Client: How does a helical minibinder grip a face where greasy strand residues lie among charged side chains, beside an aromatic loop? The target is bacterial small ribosomal subunit protein bS6.

Target sequence: MMKNYENLLILDPGLGEEEVNKEIAGIAETVSKYKGKVETTNIWGKRVFAYPIKEKNEGFYVLLGMKLLPESIGKIKKELDLKSKILRYSILNKD

Starting binder: MPYKVTLEEAENFARELMSAVKKGDLSQKTVKKMFKKLLELQMPVPEDELKSLKKDMPNGEKFIGALTAAAMGAITLIEEALEAEQ

Computed backbone of the complex, before any changes:
């Protein structure tokens, strides 16, 4: 049964607008591979970190609203772990 | 699992934080409330990162961004600890 999730992402600060959109599309493809869907995108913009993350002092913050099968979360996370432009992410259940 | 905080509690903290960000609430009242809650939950945030967060508190926008990253890192640590117990 599909459930609602939010995916909070911190992306490489060197990405331009077109590159951020491409990264989001790649995440949507990963989600679709496991029968999920990205329903909303909210780009918060760049924020400075209190502590370096992967040697970066800032990051591009994006919030995705998603519908996912709960059993696919582990596989999606493993694929996101391989994306070098994602500095940090969390997938949070909204239901 | 070495952490007192549960995954559910850590995720609830992150949701509360996202709500404040969506509302644009960067007030010092909210900043102090969120920092106090981070400490009360014993979120697994490295000591150096906690010190840096405290220094950022007067700047609500910088603090909220840094706190968000810290909460995400803490959730990851909790998840990894839960997986290691399997």

Consultant: It has to cover the nonpolar patches while accommodating the charges. Here the binder's first helix meets target L8, W44 and L92, its third meets the loop at A50 and Y51, and its fourth crosses the strands around Y61 and R88. Every structure and outcome we discuss is computed, with nothing measured experimentally. Each round is compared with the reference, the best design so far.

Client: How would you describe the impact of E49F on binding?

Consultant: Strongly negative, most likely. Binder E49, in the third helix, rests against target Y51. Phenylalanine might seem a natural partner for that ring, but the variant has no reliable predicted placement. Either the added bulk or the lost charge could be responsible.

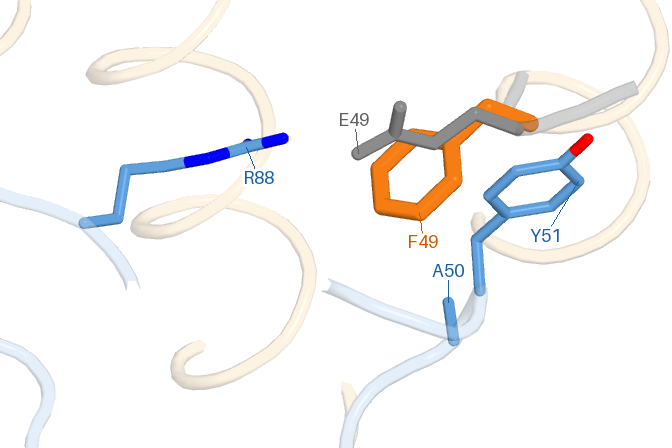
E49F laid onto the reference pose near target A50, Y51 and R88, with the old side chain gray, the new one orange and target residues blue. Dashes in these pictures mark polar contacts in a single prediction; the description keeps to bonds found in a majority of the models.

Client: Does A69D make the binder bind better?

Consultant: No, predicted binding is far worse. Binder A69, in the fourth helix, hydrogen bonds through its backbone to target R88. Aspartate leaves the docking uncertain, perhaps because so close an approach has no room for a carboxylate, even near arginine.

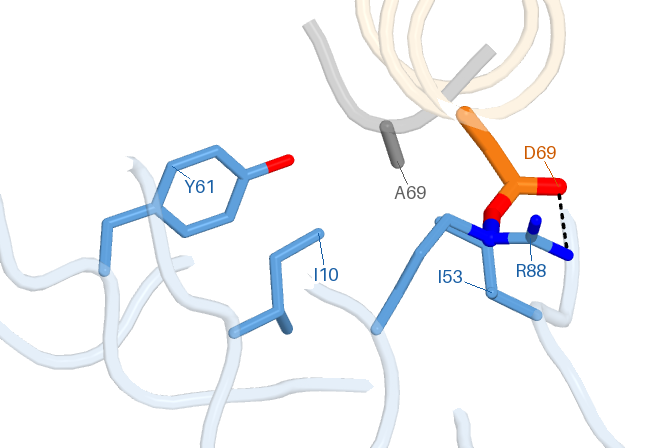
A69D with target I10, I53, Y61 and R88.

Client: Does D48W weaken binding?

Consultant: Yes, severely, according to the prediction. Binder D48, in the third helix, also touches target Y51, and with tryptophan no dependable complex emerges. Together with E49F, this suggests that the loop suits these acidic side chains better than large rings.

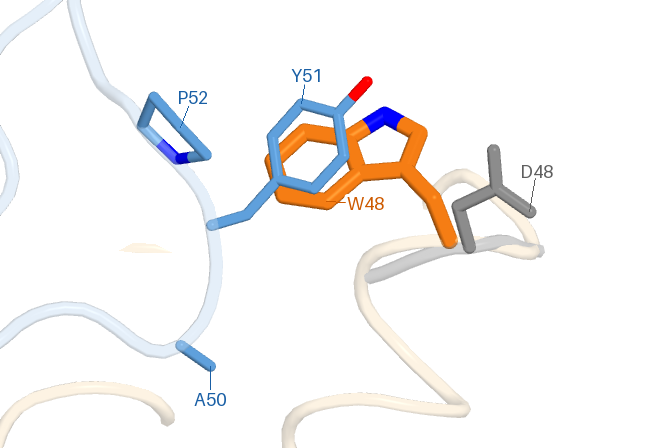
D48W laid onto the reference pose near target A50, Y51 and P52.

Client: True or false: G65P makes this a weaker binder.

Consultant: False; its modelled binding barely shifts. Proline keeps this fourth-helix position's backbone hydrogen bond to target Y61 and adds packing against R47 and Y61. Elsewhere, binder M18 reaches target W44, while binder S52 gains contact with Y51 but loses its hydrogen bond to A50. The gains and losses may cancel, and glycine stays.

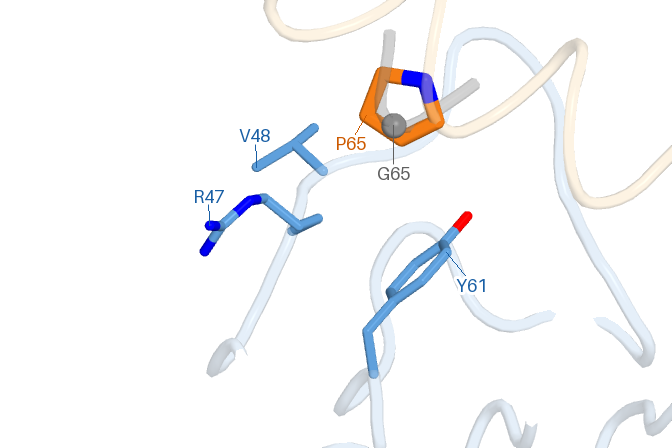
G65P with target R47, V48 and Y61.

Client: A70L would impair recognition of the target. True?

Consultant: True, predicted recognition is badly impaired. Binder A70, in the fourth helix, only grazes target R88, yet leucine leaves no trustworthy binding arrangement. I infer that a light contact need not mean spare room.

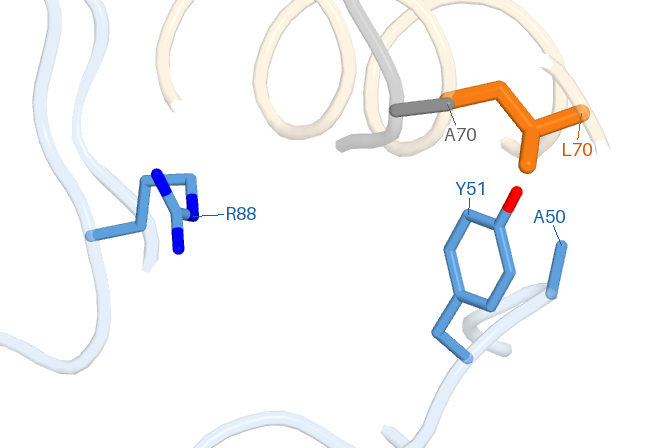
A70L with target A50, Y51 and R88.

Client: Quick check on R15Y: gain, loss, or wash?

Consultant: A predicted loss. Binder R15, in the first helix, lies against target L92 and hydrogen bonds to the backbone of N93. With tyrosine, the placement becomes doubtful. A rigid ring probably cannot reproduce arginine's combination of flexible stem and hydrogen-donating tip.

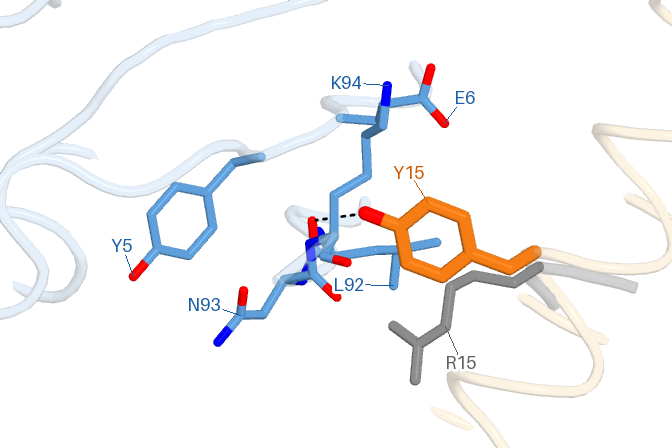
R15Y with target Y5, E6, L92, N93 and K94.

Client: What impact does A70D have on binding?

Consultant: A very negative one, most likely. Aspartate could in principle turn alanine's faint contact with target R88 into a salt bridge, but no convincing complex appears. Since leucine also fares badly, binder position 70 seems to need a small side chain.

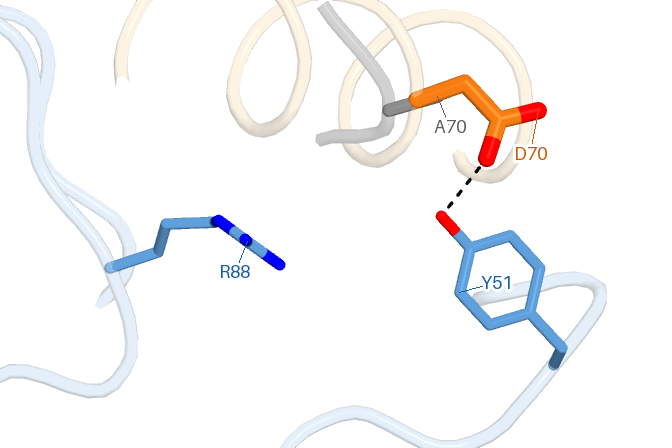
A70D with target Y51 and R88.

Client: Does E11D improve binding?

Consultant: No, it is expected to bind far worse. Binder E11, in the first helix, leans on target L92, and shortening it leaves the docking unresolved. The charge is unchanged, so reach or aspartate's poorer helix propensity may be the cause.

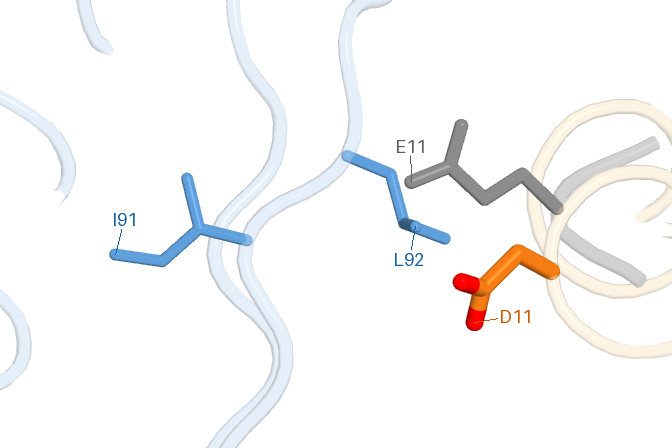
E11D with target I91 and L92.

Client: Does L53P weaken binding?

Consultant: Yes, computed binding drops sharply. Binder L53 sits against target A50, whereas the proline variant finds no reliable seat. Proline removes both a long nonpolar side chain and a backbone hydrogen donor, plausibly distorting the third helix. The starting design is still the reference.

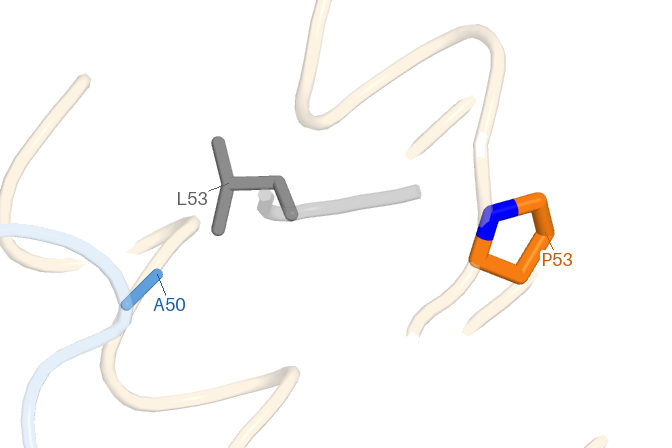
L53P laid onto the reference pose near target A50.

Client: True or false: A14L makes the binder weaker.

Consultant: False, it is predicted to become much stronger. In the first helix, binder A14 scarcely reaches target L92, while leucine packs against it. Binder M18 also gains contact with target L63, and binder T68 loses target L8. Leucine probably fills a nonpolar gap, shielding L92 from water. This change enters the reference.

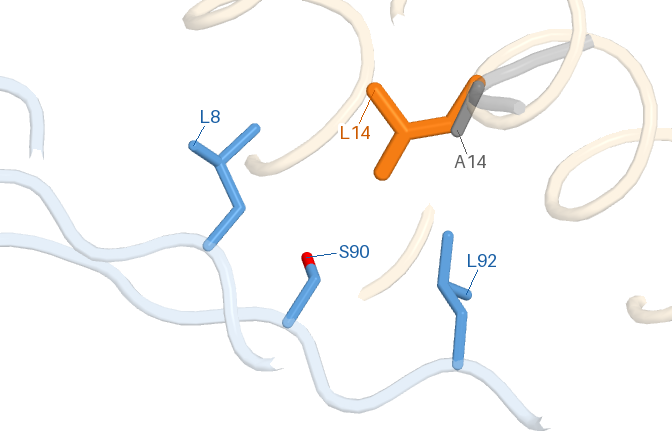
A14L with target L8, S90 and L92.

Client: E79I would impair recognition. Is that true?

Consultant: True, modelled recognition suffers. Binder E79, in the fourth helix, forms a salt bridge with K77 on a target helix. Isoleucine merely brushes that lysine, and losing the charge pair is the likely cost. Glutamate stays.

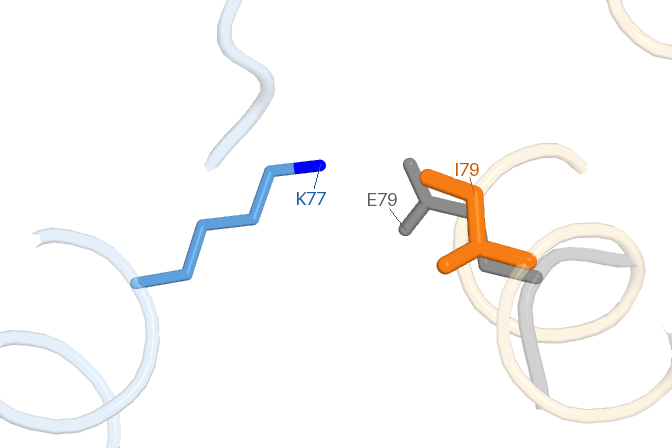
E79I with target K77.

Client: Is S52A a gain, a loss, or a wash?

Consultant: A wash, as predicted. Binder S52, in the third helix, touches target A50 and hydrogen bonds to its backbone. Alanine gives up the bond but contacts both A50 and Y51, while binder M72 loses target L9. The hydroxyl looks dispensable, though the reference keeps serine.

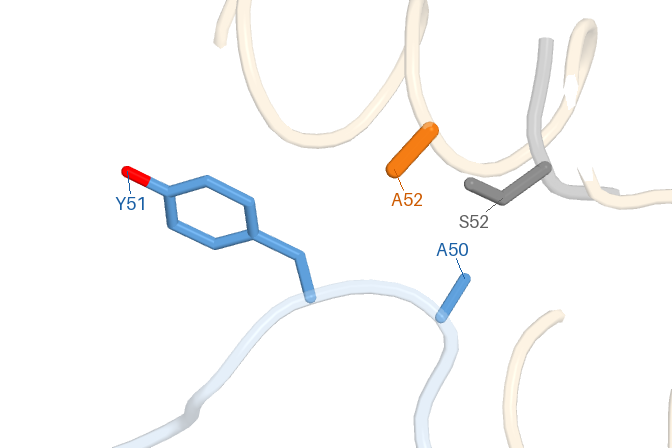
S52A with target A50 and Y51.

Client: How would you describe the effect of E61Y?

Consultant: Negative, most likely. Binder E61, in the fourth helix, makes a salt bridge with target R47, while tyrosine finds no lasting partner. Binder S52 picks up target Y51, and binder L53 loses A50. As with E79I, removing an acid opposite a basic residue plausibly explains the predicted decline.

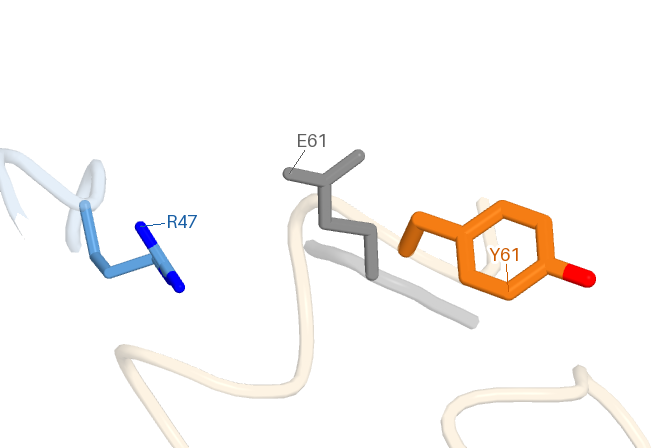
E61Y with target R47.

Client: Does L26Y make it bind better?

Consultant: Yes, predicted binding goes up. Binder L26, in a loop, has no persistent target contact, and tyrosine only skims target R47. Meanwhile binder M18 loses target L63 and binder M72 loses L9. These contacts do not explain the gain, but L26Y joins A14L in the reference.

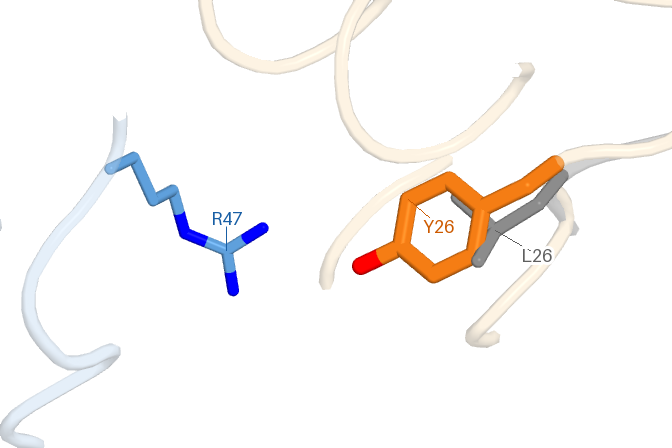
L26Y with target R47.

Client: Does L14P weaken binding?

Consultant: Yes, the expected loss is large. Binder L14 packs against target L92, and with proline no credible docking remains. Proline likely sacrifices that packing and disrupts the first helix, which both alanine and leucine support. Leucine stays.

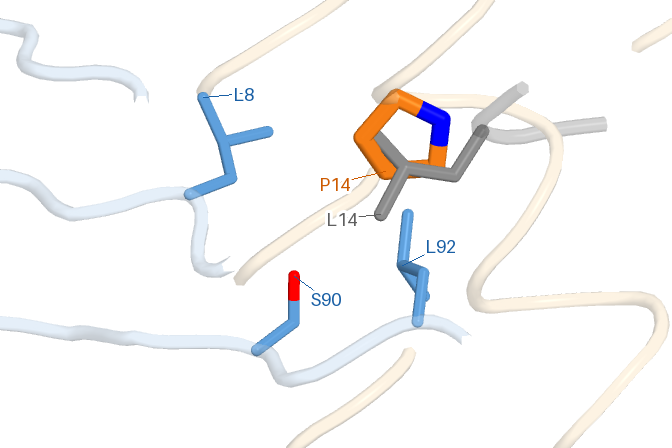
L14P with target L8, S90 and L92.

Client: True or false: D56T makes a weaker binder.

Consultant: False; computed binding hardly moves. Binder D56, in the third helix, has only a glancing contact with target A50, and threonine has no consistent one. The position seems peripheral, and the change is not kept.

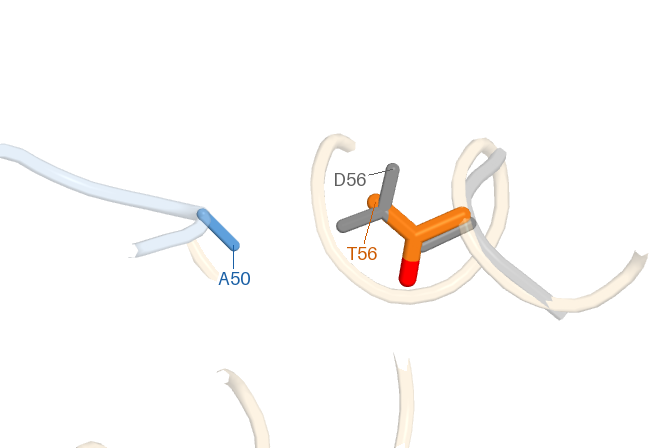
D56T with target A50.

Client: Which design comes out best overall?

Consultant: The one carrying A14L and L26Y. It is predicted to be far better than the start, with a confidently modelled interface.

Its sequence: MPYKVTLEEAENFLRELMSAVKKGDYSQKTVKKMFKKLLELQMPVPEDELKSLKKDMPNGEKFIGALTAAAMGAITLIEEALEAEQ

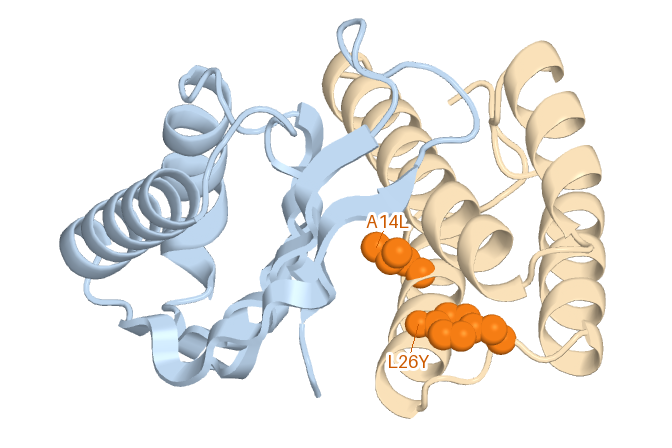
The whole final complex, with the target pale blue, the binder pale orange and the side chains changed by A14L and L26Y as orange spheres.

Client: So what does this target want from a binder?

Consultant: The predictions favor nonpolar cover over the strands, supported by matched charges. Around target L92, they prefer leucine at binder position 14, alongside the long side chains of E11 and R15. Binder M18 covers target L8, W44 and L92, and binder M72 covers L8, I10 and R88 through S90, although neither methionine is varied here.

They also favor glutamates at binder positions 61 and 79, facing target R47 and K77. Binder K22 pairs with target E6, but its contribution is untested. Tyrosine at binder position 26 helps for unclear reasons. Against the target loop at A50 and Y51, keep binder D48, E49 and L53; near target R88, keep binder A69 and A70 small.

Avoid the aromatic replacements at binder positions 15, 48, 49 and 61, aspartate at 11, 69 or 70, and proline at 14 or 53. Tolerance depends on the site, since G65P, S52A and D56T each leave predicted binding about the same.